Residue replacements in a minibinder against histidine--tRNA ligase

The target was histidine--tRNA ligase, cytoplasmic-like, from Neognathae, possibly a single domain of it: MSCVFPRGRSLPPARLSPQAAGEKVRATETEVLVATPQKHLLTARLKLISELWDAGIKAEMLYKKDPKLLKQLQYCEDTGIPLAAIVGEQELTDGVVKLRDVATREEVDIPREKLVAEIRRRLAP

The starting minibinder was: DDELMRLIEHLYVLAGGSPEEARREFESYIKKNHGGDPSEEEYEDLAAEFVHEILKRIRYRRNQ

Predicted complex (target, then binder):
């Protein structure tokens, strides 16, 4: 990959994303979307994303201007992302991450130190 | 602010770059995508866009 990021608001160069793993309905291989109801939490989201990638979990966040939480969850449904890790100010204060199963819509607060293990358990075949 | 830039650098290193490149590239991205000083909201949007491209690169590397 010779291209150095980023470019202007014009389209980026052709993506070198790997071809889909053969699943026709999924638009991405992302396993967890890191979502937030508040804009000012970018640093907290990136910290979580970095920890997930360090643990081998494919994490993403939306980059659209002012995305509402509902739109972030809809994106998961539309792209086939199975889990959403929701982090707001309350979750940061409580030391938890709200982990949502996108298909069942169940939400459970998971202590931050147990999050990676819980995600791995849910993603295991 | 300092913490955000450190996280961008960390992710950029995961994508195969260097921390010094990350700072220069992000600053260049801002100048190319914004004709003046961005507002706080615009700055965060630009950072999120920049990180999105980094995450695509990391995903690609991890799938190989």
């Amino acid at each position: 990959m010779s291209c150095v990021f980023p470019r202007g608001r014009s389209l980026p160069p052709a993506r070198l994303s790997p071809q889909a793993a053969g699943e026709k309905v999924r638009a991405t291989e992302t396993e967890v979307l890191v979502a937030t109801p508040q804009k000012h939490l970018l640093t907290a989201r990136l910290k979580l994303i970095s920890e997930l990638w360090d643990a081998g979990i494919k994490a993403e966040m939306l980059y659209k201007k002012d995305p509402k939480l509902l739109k972030q969850l809809q994106y998961c449904e539309d792209t086939g992302i199975p889990l959403a890790a929701i982090v707001g100010e309350q979750e940061l204060t409580d030391g938890v991450v709200k982990l949502r199963d996108v298909a069942t819509r169940e939400e459970v607060d998971i202590p931050r130190e147990k999050l990676v293990a819980e995600i791995r358990r849910r993603l295991a075949p | 602010d300092d913490e955000l830039m450190r996280l961008i650098e960390h992710l950029y290193v995961l994508a195969g770059g260097s921390p010094e490149e990350a700072r220069r590239e992000f600053e260049s991205y801002i100048k190319k995508n914004h004709g003046g000083d961005p507002s706080e909201e615009e700055y965060e949007d630009l950072a999120a866009e920049f990180v999105h491209e980094i995450l695509k690169r990391i995903r690609y590397r991890r799938n190989q």

All structures and outcomes were computed, and none was measured by experiment.

Round 1 applied A48G+F50M to the starting design, the first parent. In binder helix 3, A48 lay against target Y63 and F50 against target P6. The predicted result was impaired binding, and the parent was kept. G48 only grazed the target, M50 made no lasting contact, and the binder shifted. Lost packing or glycine's weak helix propensity may have contributed.

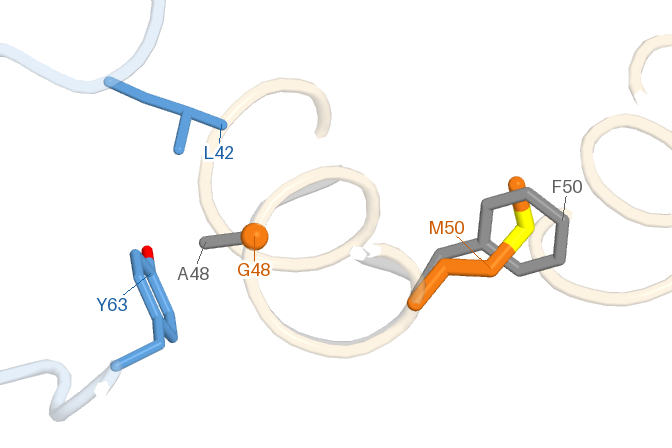
A48G+F50M near target L42 and Y63, with the old binder overlaid on the new pose, old side chains in gray, new ones in orange and target residues in blue. Each close-up shows one of several predicted models, with close polar atoms joined by dashes; the text goes by what most predictions agree on, which may be fewer bonds.

Round 2 tested L7V in helix 1, where the leucine touched target T43, L46 and K47. The predicted hold on the target was tighter, and the variant became the parent. V7 retained target L46 and K47, while the binder shifted and gave up some helix 3 contacts. The shorter side chain may have let helix 1 settle better against the target helix.

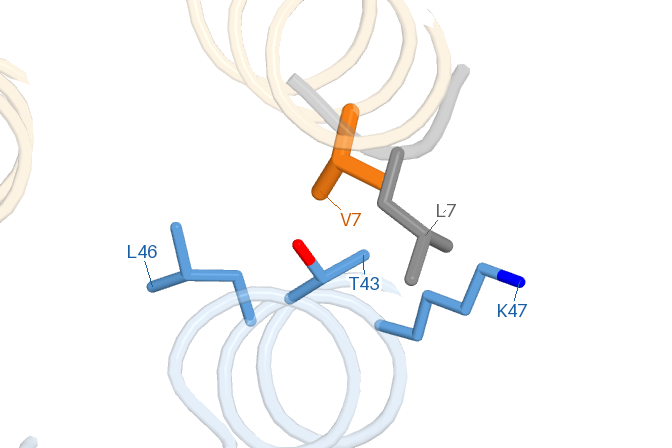
L7V beside target T43, L46 and K47.

Round 3 introduced A47L+E53D in helix 3. Binder A47 grazed target L42, and E53 had no persistent partner. The pair left a much weaker predicted binder and was discarded. No reliable pose emerged, so crowding by the larger leucine remained only a conjecture.

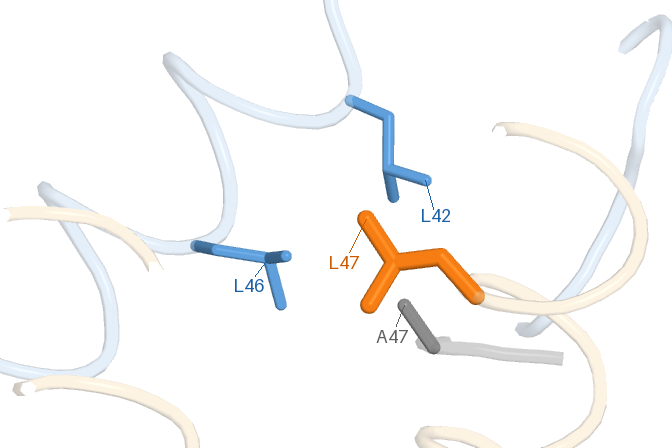
A47L beside target L42 and L46.

Round 4 combined L14M+V51A. Binder L14, in helix 1, brushed target W53 and D54, while V51, in helix 3, rested on target L46. The pair was predicted to stabilize the complex and was carried forward. M14 packed against target S50 and W53, A51 kept target L46, and binder D45 gained a salt bridge to target K65. Flexible methionine may have reached this surface better, although neither replacement was tested alone.

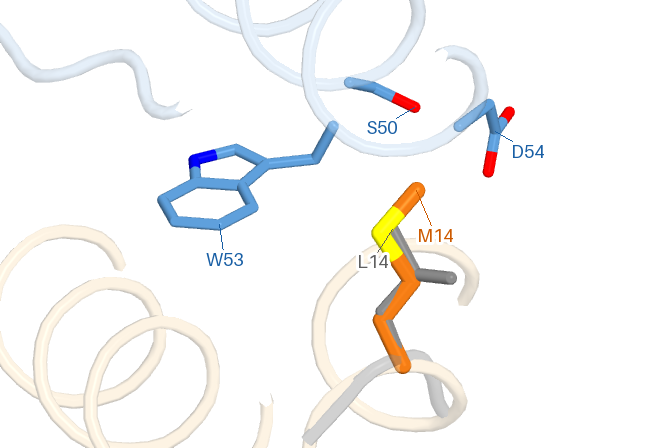
L14M beside target S50, W53 and D54.

Round 5 made V7L+H10R+E41D+E44L. In helix 1, V7 touched target L46 and K47, and H10 hydrogen-bonded to target S50 and D54. In helix 3, E41 paired with target K39 and K65, and E44 met target H40 and L42. A large impairment of binding was predicted, and the parent stood. R10 formed a salt bridge to target D54, but the hydrogen bonds to target S50 and H40 disappeared, as did the bridge from position 41 to target K65. These losses may have compounded the reversal of L7V.

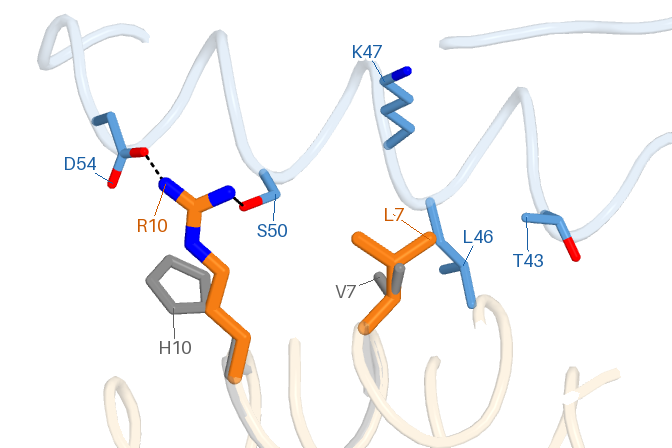
V7L+H10R near target T43, L46, K47, S50 and D54, with the old binder overlaid on the new pose.

Round 6 tested K32R at a helix 2 position without stable target contact. The modelled hold was neither appreciably tighter nor looser, and K32 was retained. The binder shifted, but arginine also stayed out of the interface, which probably explained the similar result.

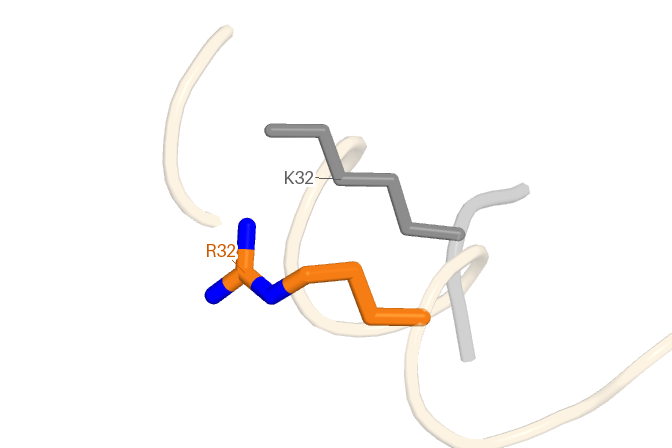
K32R, with no target residue near enough to be drawn.

Round 7 introduced E53R+R57Y+I58M+R59M in helix 3. Binder E53 and R57 had no regular partners, I58 and R59 lay against target W53, and R59 also formed a salt bridge with target E60. The set gave a stronger predicted binder, which became the parent. In a shifted pose, M59 packed against target E29, T30, W53 and K58. Binder M58 kept target W53 and L55 gained it, while binder R53 and Y57 stayed unengaged. Nonpolar packing around the tryptophan plausibly outweighed the lost salt bridge, but no single replacement could be credited.

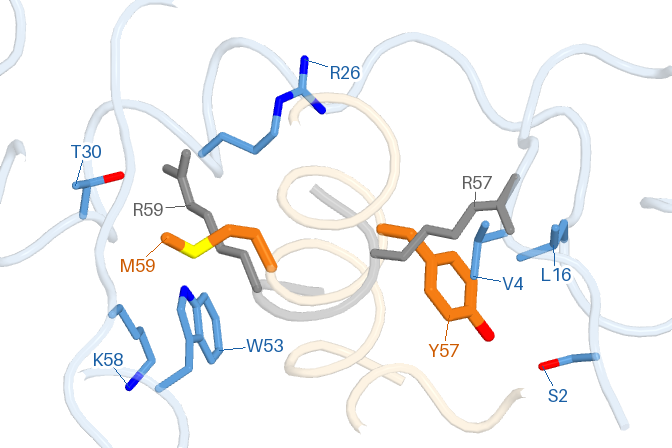
R59M+R57Y near target residues including T30, W53 and K58, with the old binder overlaid on the new pose.

Round 8 made Y29L+K56E, in helices 2 and 3, where neither residue consistently touched the target. The predicted stability of the complex was essentially unchanged, and the pair was not adopted. Both new side chains remained unengaged, which probably made even a charge reversal tolerable.

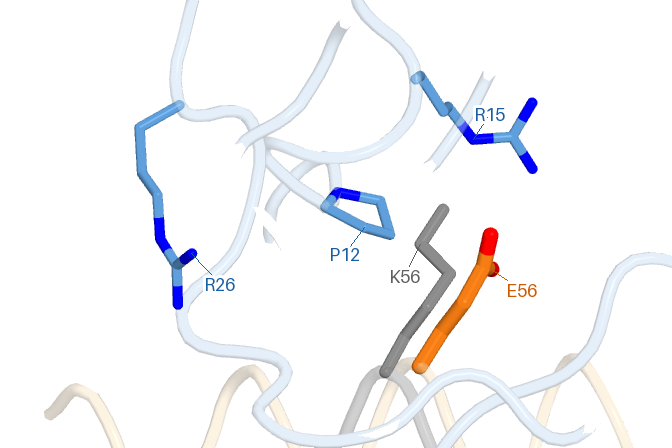
K56E near target P12, R15 and R26.

Round 9 combined E3H+S28A+I54Y+L55I. Binder E3, in helix 1, touched target T43 and formed a salt bridge with target K47. L55 lay against target I49 and W53, while S28 and I54 had no lasting contacts. Predicted binding was severely impaired, and the set was dropped. The variant could not be placed reliably, so its contacts offered no explanation.

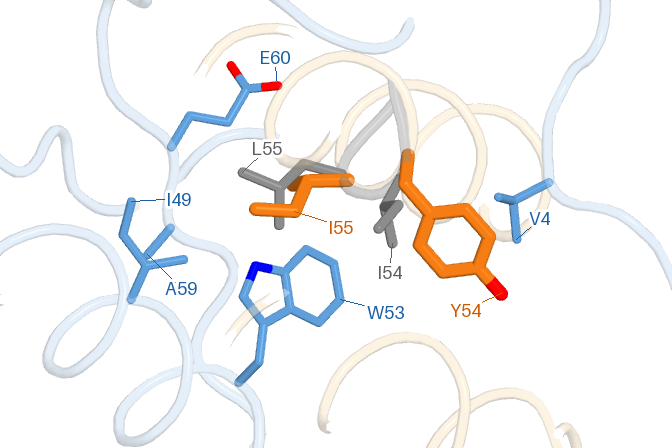
L55I+I54Y near target V4, I49, W53, A59 and E60, with the variant overlaid on the parent's pose.

Round 10 tested Y57I+M59Q. Binder Y57 had no stable partner, whereas M59 touched target E29, T30, W53 and K58. The computed hold was looser, and the parent was kept. Q59 hydrogen-bonded to target T30 and retained W53, but no longer packed against target E29 or K58. The polar amide apparently did not make up for methionine's broader packing, although Y57I may also have mattered.

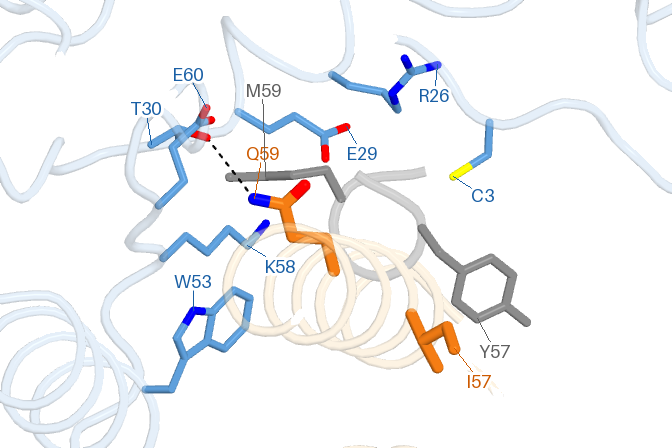
M59Q+Y57I near target residues including E29, T30, W53 and K58.

Round 11 introduced E21Q+H52N. Binder E21, in helix 2, was outside the interface, and H52, in helix 3, rested on target Y63. The pair left a weaker predicted binder and was rejected. N52 merely brushed target M61, and binder H10 lost its hydrogen bond to target S50. Asparagine was probably too small to replace a ring against the tyrosine.

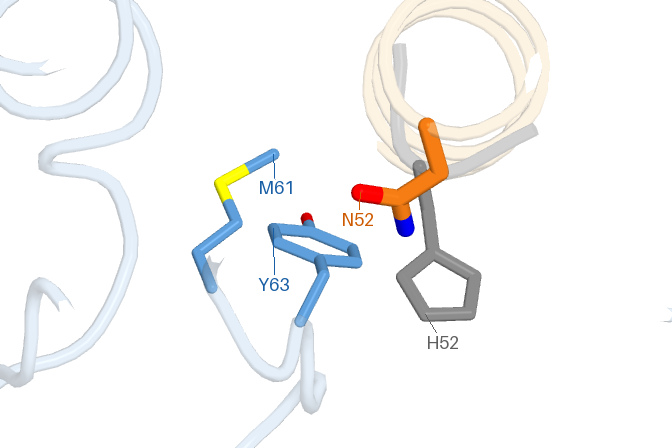
H52N beside target M61 and Y63.

Round 12 made H10K+K56R. Binder H10 hydrogen-bonded to target S50 and D54, and K56 lacked a regular partner. The complex was predicted to be about as stable as before, and the parent remained. K10 kept the bond to target S50 and formed a salt bridge with target D54, while R56 paired with target E60 and some packing was lost elsewhere. Lysine seemed able to stand in for histidine by serving both partners.

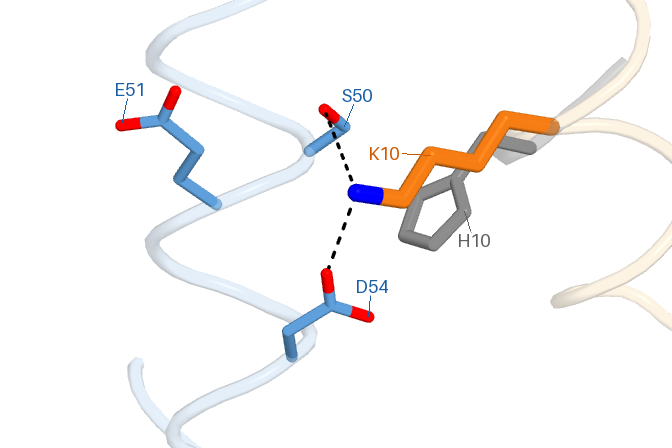
H10K beside target S50, E51 and D54.

Round 13 combined H10N+E21V+H52L+L55M. Binder H10 engaged target S50 and D54, H52 touched target Y63, L55 touched target I49 and W53, and E21 was unengaged. A large predicted impairment followed, and the set was discarded. The binder adopted a different pose, in which L52 and M55 still reached the target but M55 missed target I49 and N10 had no lasting partner. Losing the polar anchor at position 10 may have permitted the rearrangement.

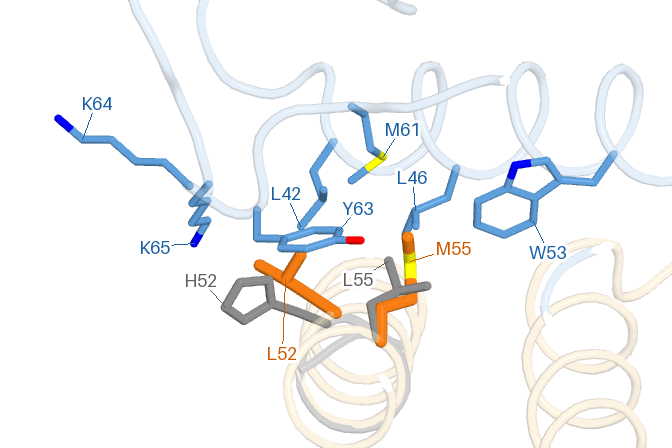
L55M+H52L near target residues including L42, W53, M61 and Y63, with the old binder overlaid on the new pose.

Round 14 tested H10N+F50I, replacing the histidine bonded to target S50 and D54 and a helix 3 phenylalanine that had no stable contact in this parent. The predicted hold was far looser, and the parent stood. N10 only grazed target S50, and binder M14 lost target D54, although I50 reached target F5. Asparagine was probably too short to maintain the hydrogen bonds.

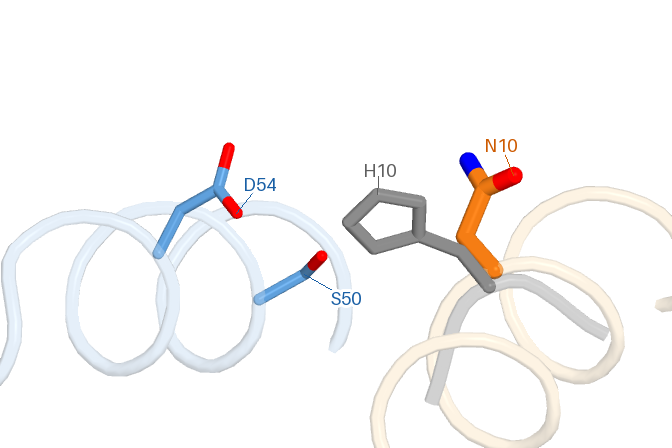
H10N beside target S50 and D54.

Round 15 introduced E44K+A48L+I54L+L55F in helix 3. Binder E44 hydrogen-bonded to target H40, A48 touched target L42, L55 touched target I49 and W53, and I54 was unengaged. The set left a far weaker predicted binder and was dropped. K44 lost its partner, L48 spread onto the target loop at Y63 to K65, L54 met target F5, and F55 moved to target E60 and Y63. The added bulk may have displaced the binder, which also lost the salt bridge from E3 to target K47.

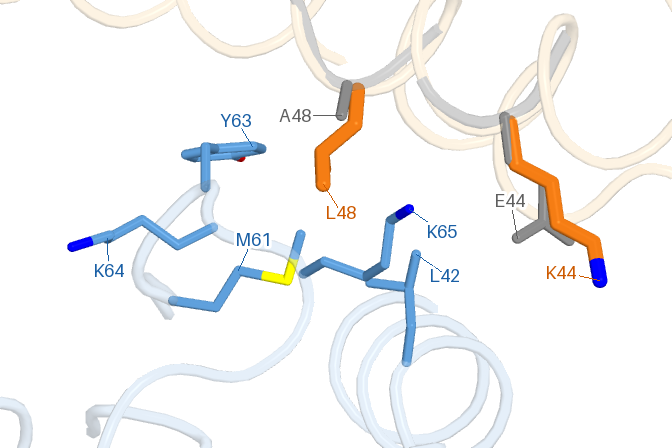
A48L+E44K near target L42, M61, Y63, K64 and K65, with the old binder overlaid on the new pose.

Round 16 made H10L+A47N, where binder H10 bonded to target S50 and D54 and A47 brushed target L42. The pair was predicted to destabilize the complex greatly and was rejected. In a different pose, L10 lay against target L46 and N47 had no persistent contact. A leucine side chain cannot form hydrogen bonds, which again suggested a need for a donor at position 10.

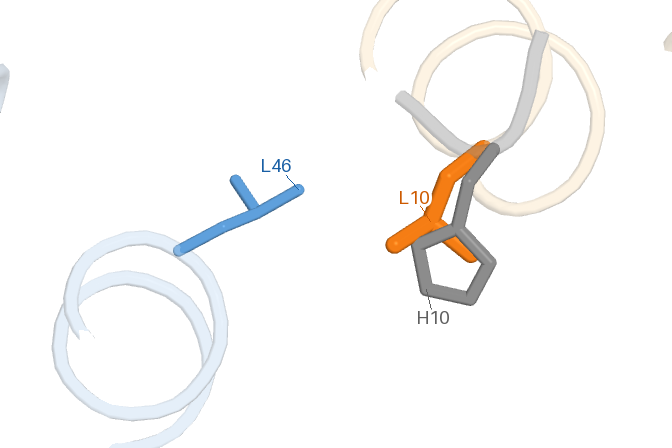
H10L beside target L46, with the old binder overlaid on the new pose.

Round 17 combined E25D+R53E+L55G+K56G. Binder E25 grazed target C3, L55 lay against target I49 and W53, and R53 and K56 had no regular partners. Modelled binding was greatly impaired, and the parent was kept. G55 made only marginal contact, and binder H10 lost its hydrogen bonds to target S50 and D54. Adjacent glycines probably both removed packing and loosened helix 3.

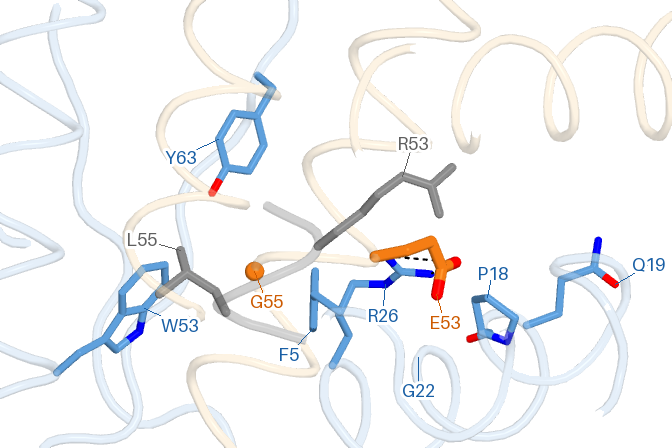
R53E+L55G near target residues including F5, R26, W53 and Y63.

The best design was the round 7 variant, which carried L7V+L14M+V51A+E53R+R57Y+I58M+R59M and was predicted to bind far better than the start: DDELMRVIEHLYVMAGGSPEEARREFESYIKKNHGGDPSEEEYEDLAAEFAHRILKYMMYRRNQ

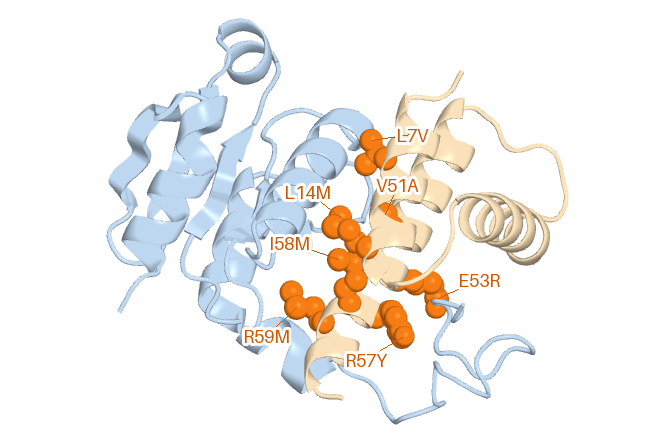
The final complex, with the target in pale blue, the binder in pale orange and side chains that differ from the start as orange spheres.

Overall, the predictions favored an interface carried by binder helices 1 and 3, although most preferences were inferred from combined replacements. In helix 1, they favored valine over leucine at position 7, against target L46 and K47, and a donor at position 10 that reached both target S50 and D54, as histidine and lysine did. Around target W53, they favored nonpolar side chains at binder M14, L55, M58 and M59. Small alanines at positions 48 and 51 suited target L42 and L46, and the ring of binder H52 suited target Y63. Binder E3, E41 and E44 supplied acidic partners for target K47, K65 and H40, respectively. The predictions disfavored variants with asparagine, leucine or arginine at position 10, leucine at 47 or 48, polar amides at 52 or 59, glycine in helix 3, or any of the tested replacements of L55.